# Fitting a nanobody to the loop and helix of a DUF2188 protein

How does a binder grip a polar loop and a partly greasy helix at once? The loop offers backbone and side-chain groups that exchange water for hydrogen bonds, while the helix offers nonpolar surface to cover. Both lie at this site on a DUF2188 domain-containing protein from Mycobacteriaceae.

Target sequence: MSRPDINAGAWYLRARPDGSWDVCEPTTGEAYARVTGDPETGELRVSGDPIAGEAGAEAVRRFLRQFVP

Starting nanobody: QVQLVESGGGSVQAGGSLRLSCAASGKTFSINTFGWFRQAPGKEREGVAALNRDGGGPYYADSVKGRFTVSLDNAKNTVYLQMNSLKPEDTALYYCAAQNFAGDTYDDEGGWNYWGQGTQVTVSA

In silico complex, binder last:
Amino acid sequence: MSRPDINAGAWYLRARPDGSWDVCEPTTGEAYARVTGDPETGELRVSGDPIAGEAGAEAVRRFLRQFVP
Amino acid sequence: QVQLVESGGGSVQAGGSLRLSCAASGKTFSINTFGWFRQAPGKEREGVAALNRDGGGPYYADSVKGRFTVSLDNAKNTVYLQMNSLKPEDTALYYCAAQNFAGDTYDDEGGWNYWGQGTQVTVSA
């Protein structure tokens, strides 16, 4: 399922073809973490830097909740 | 500043189609993602569709998948929502929204920095 990029403030989430997001530092574009998982079940996994990963997961949850009534 | 103006709303019978437009103006170079939202009376505003400025990453609420298509004419800074097979439950005020580029300090409303005033879509049985 395709996904848009997400502006997470201090982080920028760049969508990947497999439905995951790279959690990127916005000025350099460098990825510090990745958020993956099944948005239908709500289970998200993070890898990489734990601070960036948790911030990214929170942003993904907030974004997806807007599309569920 | 960015201004978003929706148009194309109206009344249609169930099974019909409408196409909404959202024209963006102002400092639009800062925008990376567009979205469509809707709000029916007595309900919370909900996301309908979103896509990146380059036209990639189209995303849809489950309730509209296969019926609605979001697209972008980047040269015109205009986002479209093609709505087919309309149902009475699609009746709502439809809003266009936009997110700034990453690193922008203007995060608001779940990352959606700019909002239009809405265009009404009414679908009768």
């Amino acid at each position: 399922m395709s996904r848009p990029d997400i502006n997470a403030g201090a982080w920028y989430l760049r969508a990947r073809p497999d439905g995951s997001w790279d959690v990127c530092e916005p000025t350099t574009g460098e990825a510090y973490a990745r958020v993956t998982g099944d948005p239908e079940t709500g289970e998200l996994r993070v890898s990489g830097d734990p601070i960036a990963g948790e911030a990214g997961a929170e942003a993904v949850r907030r974004f997806l909740r807007q599309f569920v009534p | 500043q960015v201004q978003l103006v929706e148009s194309g709303g109206g009344s249609v019978q169930a099974g019909g189609s409408l196409r909404l437009s959202c024209a963006a103006s102002g400092k639009t170079f800062s925008i990376n993602t567009f979205g469509w939202f809707r709000q029916a009376p007595g309900k919370e505003r909900e996301g309908v569709a979103a896509l990146n400025r380059d036209g990639g990453g189209p995303y849809y609420a489950d309730s509209v998948k296969g019926r609605f298509t979001v697209s972008l004419d980047n040269a015109k800074n205009t986002v479209y929502l093609q709505m087919n097979s309309l149902k009475p439950e699609d009746t709502a005020l439809y809003y266009c929204a936009a997110q700034n580029f990453a690193g922008d300090t203007y995060d608001d409303e779940g990352g959606w920095n700019y909002w239009g005033q809405g265009t009404q879509v009414t679908v009768s049985a």

Nothing here was measured in the laboratory: the structures are computed, and every outcome is a computational prediction. Numbering runs sequentially along each chain, not by an antibody scheme. Mutations are always in the nanobody, and each variant is compared with the baseline, the best design so far.

## Asn32→Tyr/Gly110→His

Asn32 in CDR1 hydrogen-bonds to and packs against the target's Tyr12, while Gly110 in CDR3 grazes target Arg62 and Gln66. What do rings at both positions do?

They are expected to hurt badly, and no reliable pose emerges. Crowding is plausible, but either ring could be responsible.

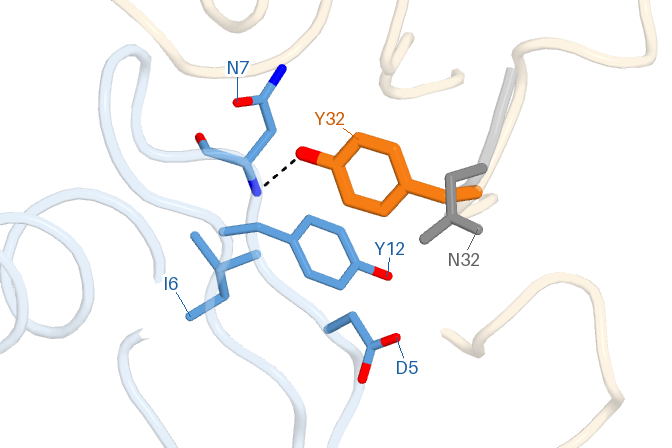
Asn32→Tyr near target Asp5 and Tyr12, with the old side chain gray, the new one orange and target residues blue. In every panel, a dashed line is a polar contact in that particular model; the text follows the consensus of the predictions, so the two can differ.

## Asn32→Phe/Pro58→Gln/Ala102→Phe/Gly110→Glu

Besides positions 32 and 110, this variant changes Pro58, whose backbone bonds to target Ser2, and Ala102, which rests on target Tyr12 and Pro26. How does it fare?

The calculation disfavors it. The nanobody docks differently, with Phe32 on target Pro4, Phe63 and Phe67, and Phe102 on a patch including Trp21 and Leu44. Gln58 and Glu110 hold no steady contact. The new rings may fit the original arrangement poorly.

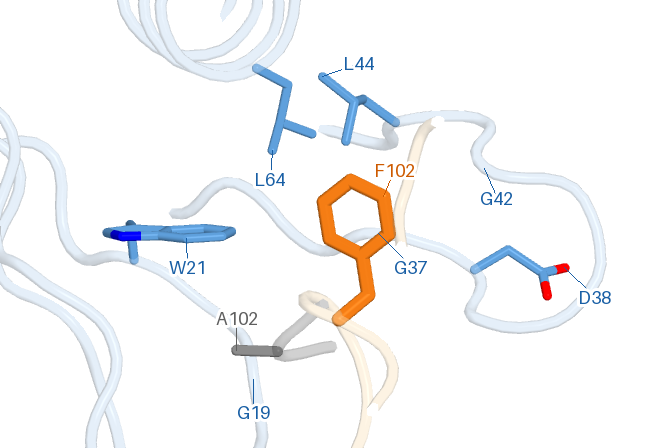
Ala102→Phe in an overlay, with target Trp21, Gly37 and Leu44.

## Asn52→Asp/Asp107→Val

Asn52 in CDR2 packs on target Pro4 and Asp5, bonding to Asp5's backbone and side chain. Asp107 has no steady partner. What follows from replacing both?

The pair is strongly disfavored and leaves the pose uncertain. Aspartate lacks asparagine's hydrogen-bond donor and would face another acid, a likely cost, although Val107 may contribute.

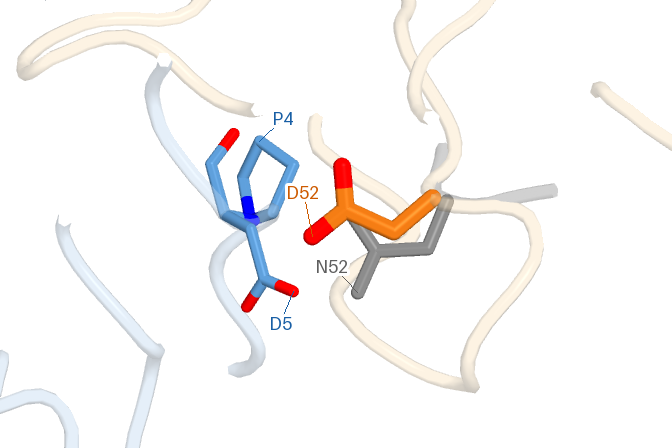
Asn52→Asp overlaid beside target Pro4 and Asp5.

## Tyr59→Arg/Phe101→Val/Gly110→Asp/Gly111→Asp

Tyr59 lies against target Arg3, Pro4, Phe63, Leu64 and Phe67. Phe101's backbone bonds to target Asn7, Gly111 brushes that residue, and Gly110 skirts the helix. What does the added charge do?

This set is expected to hurt greatly, with no dependable pose. Replacing an aromatic ring with a charge in a largely nonpolar patch is one possible cause.

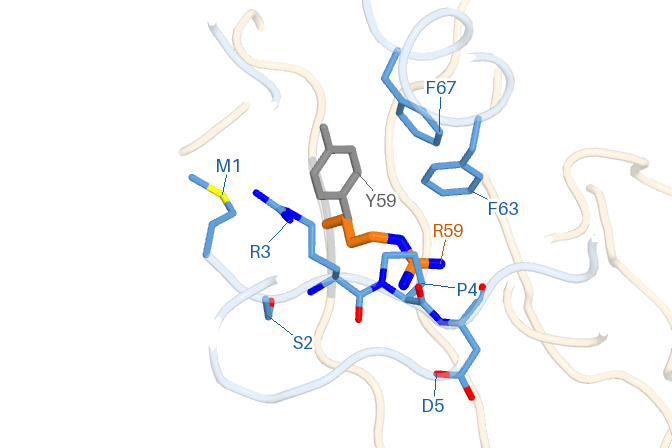
Tyr59→Arg overlaid near target Arg3, Pro4, Phe63 and Phe67.

## Phe101→Leu/Ala102→Trp/Asp107→Met/Trp112→Val

Trp112 packs on target Phe63 and hydrogen-bonds to Gln66. It changes along with Phe101 at target Asn7, Ala102 at target Tyr12 and Pro26, and the unengaged Asp107. How does this nonpolar set compare?

The calculation strongly disfavors it and settles on no clear pose. Valine has neither tryptophan's broad face nor its donor, and Trp102 may crowd its neighbors.

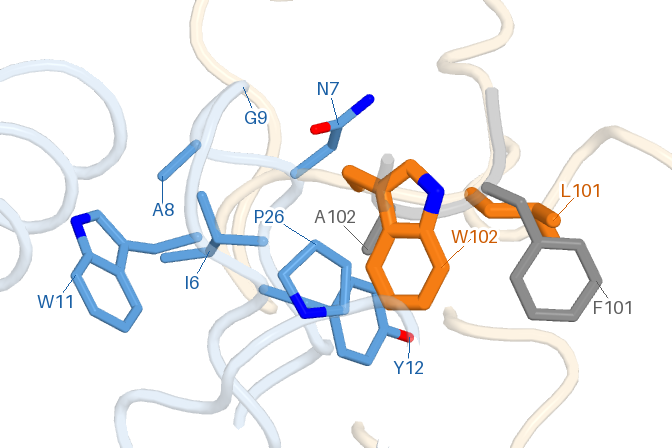
Ala102→Trp and Phe101→Leu overlaid near target Asn7, Tyr12 and Pro26.

## Gly57→Ala/Asp107→Asn/Gly110→Asp/Gly111→Asp

Gly57 skims target Ser2, Arg3 and Pro4, the other two glycines make only glancing contact, and Asp107 makes none steadily. How much do such positions matter?

Together these mutations are expected to hurt severely, and no trustworthy pose results. Glycine permits close approaches and unusual backbone angles, which these loops may need.

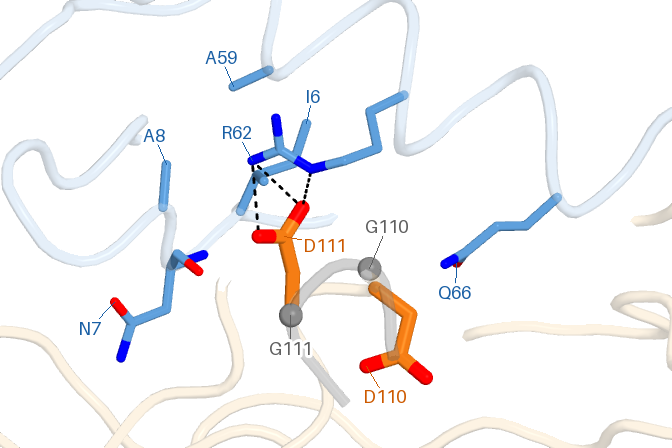
Gly111→Asp and Gly110→Asp near target Asn7, Arg62 and Gln66.

## Thr33→Ser/Asn100→Ser/Asp107→Tyr/Gly110→Ala

Thr33 bonds to the backbone of target Asp5, and Asn100's backbone bonds to target Asn7. What happens when both become serine, the unengaged Asp107 becomes aromatic and the peripheral Gly110 gains a methyl?

The variant is heavily disfavored, without a credible pose. Serine can still form hydrogen bonds, so the old contacts offer no clear explanation.

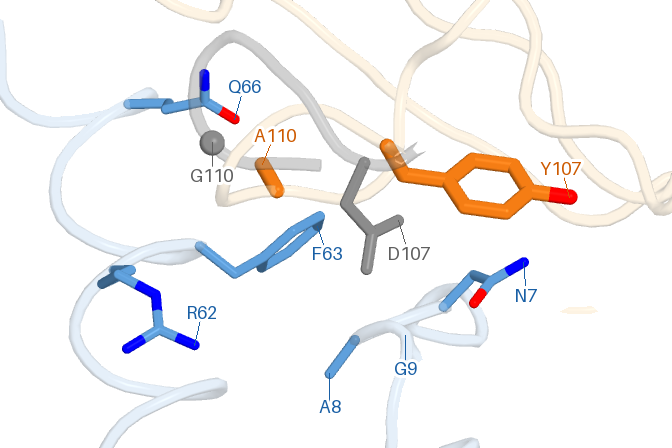
Asp107→Tyr and Gly110→Ala near target Asn7, Arg62 and Gln66.

## Gly57→Arg/Asn113→Leu

Gly57 lightly touches the target's N-terminal segment, and Asn113 lightly touches target Asn7. What do larger side chains bring?

They are expected to hurt. Arg57 only grazes target Ser2 and Arg3, and Leu113 has no steady partner. Glycine's flexibility and a polar group may have been given up for little return.

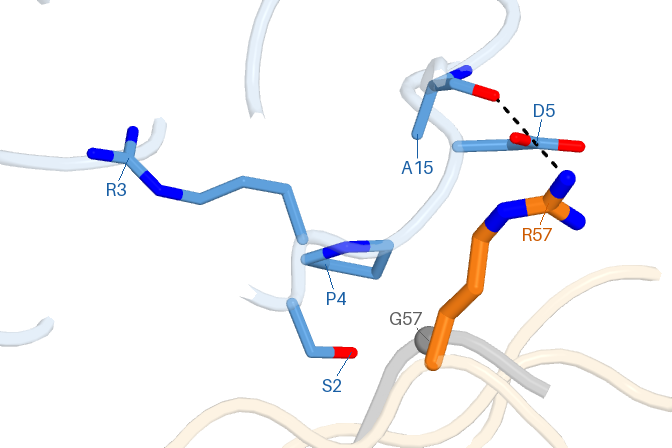
Gly57→Arg near target Ser2, Arg3 and Pro4.

## Pro58→Ala/Asn100→Arg/Asp108→Glu/Glu109→Thr

Pro58, Asn100 and Glu109 bond through their backbones to target Ser2, Asn7 and Gln66, respectively. Asp108 has no steady contact. What is the effect of changing all four?

The calculation is essentially indifferent. The backbone bonds persist and Glu108 stays unengaged, suggesting that these contacts depend little on the side chains exchanged.

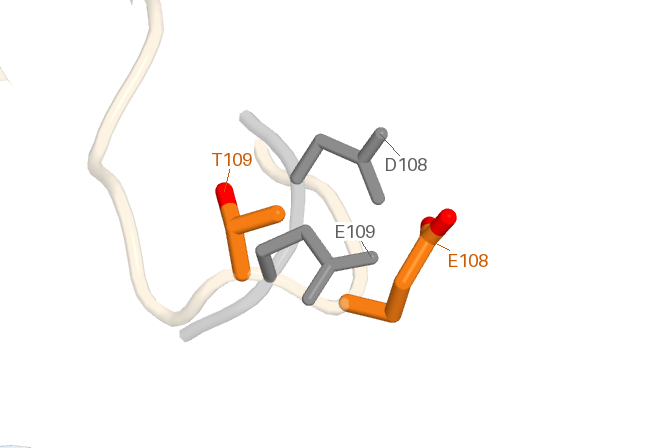
Glu109→Thr and Asp108→Glu, with no target residue near enough to draw.

## Pro58→Lys/Phe101→Pro/Ala102→Gly/Tyr106→Thr

Pro58's backbone holds target Ser2, Phe101's holds target Asn7, and Ala102 packs on target Tyr12 and Pro26. Tyr106 has no steady partner. Where does moving proline and glycine into CDR3 lead?

The calculation favors this variant, which becomes the baseline. Lys58 keeps the Ser2 bond, Pro101 packs on Tyr12, and Thr106 stays unengaged. The backbones of Gly102, Gly103 and Gly111 now bond to target Asn7, and Gln99 bonds to target Asp5's backbone. A reshaped CDR3 probably fits the target loop more closely, though no single mutation can claim the credit.

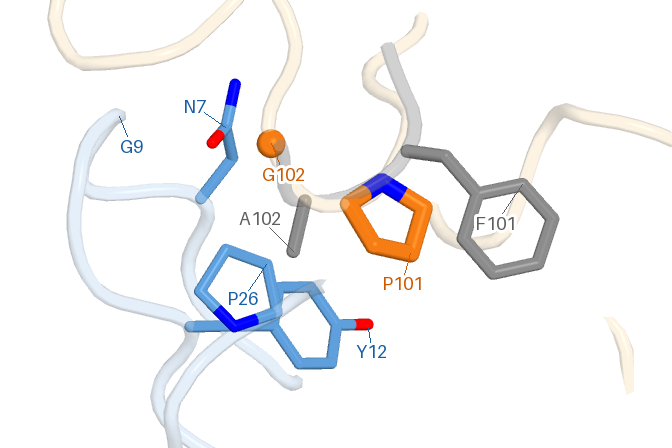
Ala102→Gly and Phe101→Pro near target Asn7, Tyr12 and Pro26.

## Lys58→Thr/Asp107→Tyr

Lys58's backbone bonds to target Ser2, and Asp107 now brushes target Arg62. How does removing both charges play out?

It is expected to hurt. Thr58 merely grazes the N-terminal segment, and Tyr107 finds no steady partner. Thr33 gains a bond to target Asp5, but Gln99, Gly103 and Glu109 lose theirs to the target, suggesting a disturbance across the interface.

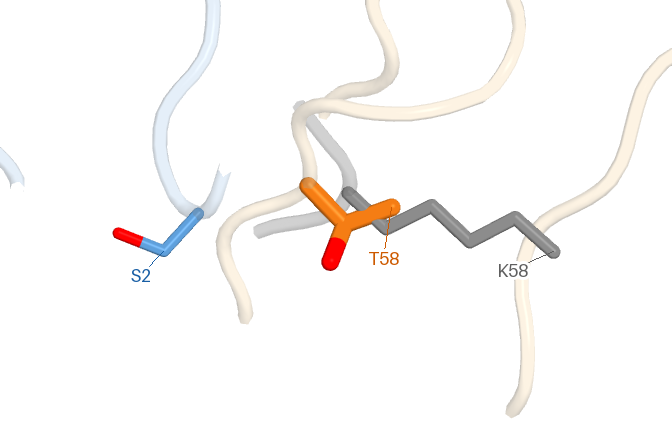
Lys58→Thr beside target Ser2.

## Asn32→Leu/Gly110→Glu

Asn32 bonds to target Tyr12, and Gly110 skims target Asn7, Phe63 and Gln66. What comes of these longer side chains?

No appreciable change is expected, so the baseline stays. Leu32 packs on target Asp5, Ile6 and Tyr12, and Glu110 on Arg62 and Gln66. Thr33 and Ala50 gain contacts, while Gly57, Gln99 and Gly102 lose hydrogen bonds. Added packing may offset the lost bonds.

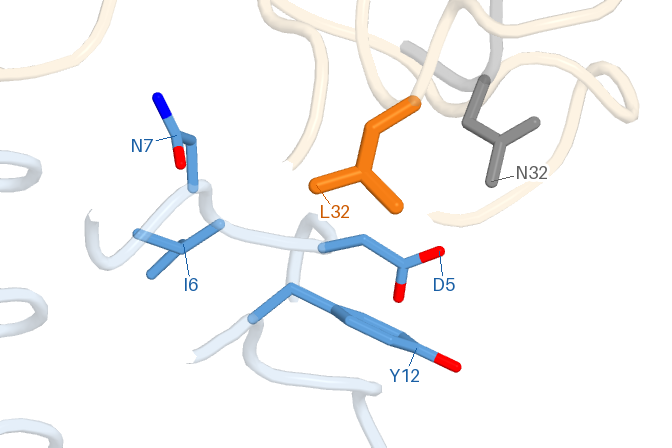
Asn32→Leu near target Asp5, Ile6 and Tyr12.

## Asn32→Glu/Gly57→Leu

Asn32 bonds to target Tyr12, and Gly57's backbone bonds to target Ser2 in this baseline. How do an acid and a branched side chain fare?

The pair is disfavored by the calculation. Glu32 packs on Tyr12 but sits close to target Asp5, where like charges probably repel. Leu57 exchanges the Ser2 bond for packing on target Ala15.

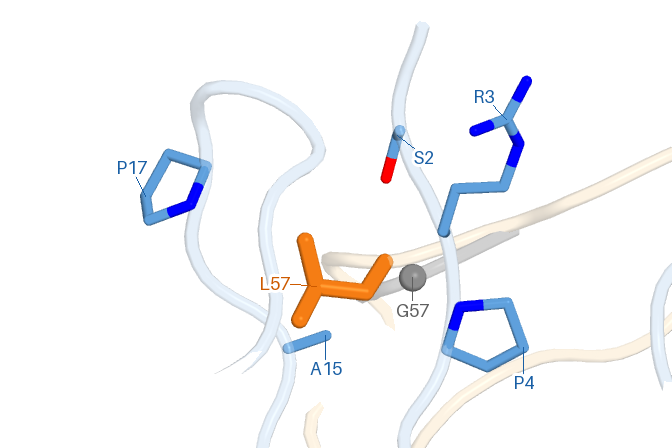
Gly57→Leu near target Ser2, Pro4 and Ala15.

## Thr33→Met/Asn52→Tyr/Gly57→Glu/Gly110→Ser

Thr33 grazes target Pro4 and Asp5, while Asn52 packs on both and bonds to Asp5's backbone. Gly57 holds target Ser2, and Gly110 skirts the helix. What does enlarging them all do?

A large loss in binding is expected, and the pose is unresolved. Three bulkier residues facing the same short target segment may leave it too little room.

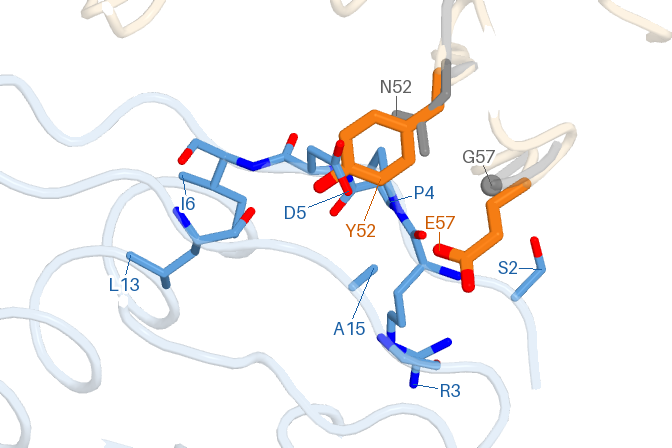
Asn52→Tyr and Gly57→Glu overlaid near target Ser2, Pro4 and Asp5.

## Tyr59→Asp/Gly102→Asn/Asp104→Gly/Gly110→Ser

Tyr59 covers target Pro4, Leu64 and Phe67, and Gly102's backbone bonds to target Asn7. Asp104 has no steady contact, and Gly110 only a light one. What does this combination yield?

It is expected to hurt, despite new interactions. Asp59 forms a salt bridge with target Arg3 and retains Pro4. Asn102 packs on target Pro26 and Ala50 on Phe67, while the backbones of Gly104 and Ser110 bond to target Asn7 and Gln66, respectively. These gains apparently cannot replace tyrosine's helix packing and the backbone bonds lost at 57, 58, 100 and 102.

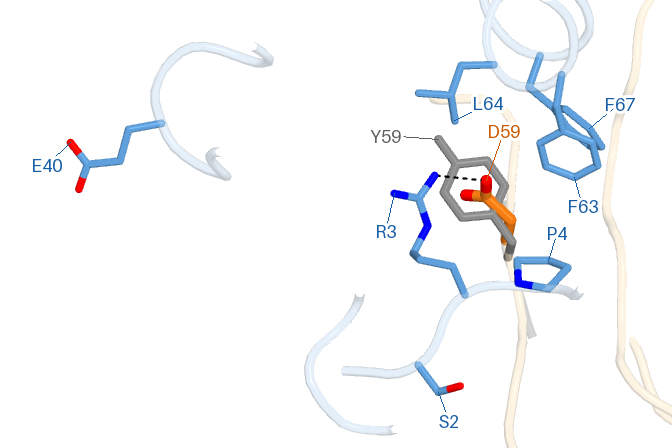
Tyr59→Asp near target Arg3, Pro4, Leu64 and Phe67.

## Phe34→Tyr/Glu109→Asn

Phe34 has no steady target contact, and Glu109's backbone bonds to target Gln66. What do an added hydroxyl and a neutral amide do?

They are expected to help, and both enter the baseline. Neither new residue steadily touches the target. Gly110 takes over the Gln66 bond and Thr33 bonds to target Asp5's backbone, while Gln99 loses its Asp5 bond and Asn100 and Gly102 lose theirs to Asn7. The contacts do not explain the gain, which may be indirect.

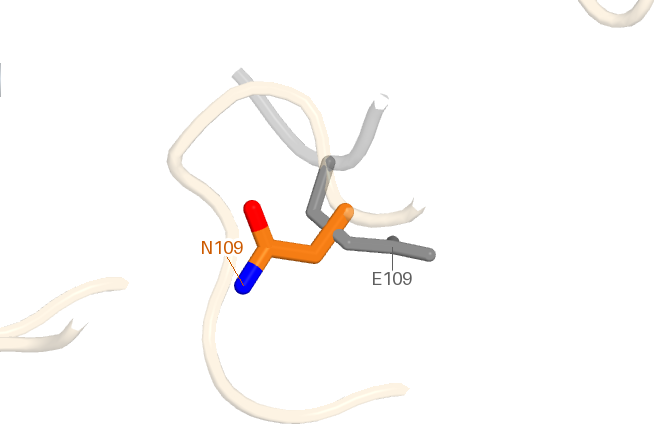
Glu109→Asn, with no target residue within drawing range.

## Arg53→Ser/Asn100→Val

Arg53 has no steady partner, and Asn100 now only brushes target Asn7. Does replacing them shift the balance?

The calculation rates this variant about level with the baseline, which is kept. Ser53 stays unengaged and Val100 still brushes Asn7, so neither side chain appears central.

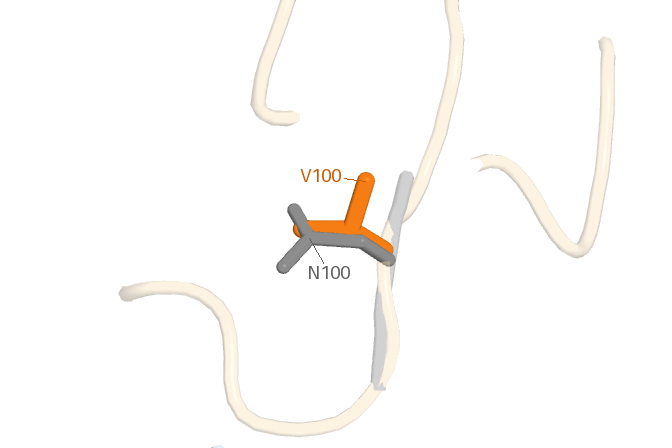
Asn100→Val, with no target residue close enough to show.

## The resulting design

The best design carries Phe34→Tyr/Pro58→Lys/Phe101→Pro/Ala102→Gly/Tyr106→Thr/Glu109→Asn. The calculation strongly favors it over the start, although its predicted interface is only moderately confident.

Final nanobody: QVQLVESGGGSVQAGGSLRLSCAASGKTFSINTYGWFRQAPGKEREGVAALNRDGGGKYYADSVKGRFTVSLDNAKNTVYLQMNSLKPEDTALYYCAAQNPGGDTTDDNGGWNYWGQGTQVTVSA

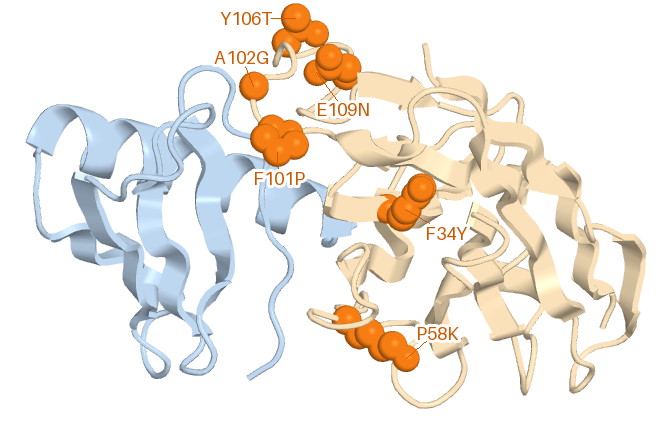
The whole final complex, with the target pale blue, the nanobody pale orange and side chains that differ from the start as orange spheres.

## What this target wants from a binder

Along the target's N-terminal loop, the predictions favor compact residues that form hydrogen bonds. Nanobody Thr33 and Asn52 hold the backbone of target Asp5, and the backbone of Lys58 holds Ser2. Target Asn7 is a hub, bonded by nanobody Gln99, Gly103, Gly111 and Asn113, with Thr105 packed alongside. Nanobody Asn32 and Pro101 meet target Tyr12, and leucine at 32 is tolerated in the company of Glu110.

On the helix, the predictions favor aromatic cover: nanobody Tyr59 over target Phe63, Leu64 and Phe67, and Trp112 over Phe63. Target Gln66 packs against framework Phe37 and bonds to Trp112 and the backbones of Gly47 and Gly110.

The disfavored variants suggest avoiding acids at nanobody positions 32 and 52 near target Asp5, rings at 32, 52 and 102, charge at 59, and loss of Trp112. Every variant replacing Gly57, Gly111 or Asp107 is also disfavored, even though Asp107 hardly meets the target. Because mutations always come in groups, these preferences remain inferences about individual positions.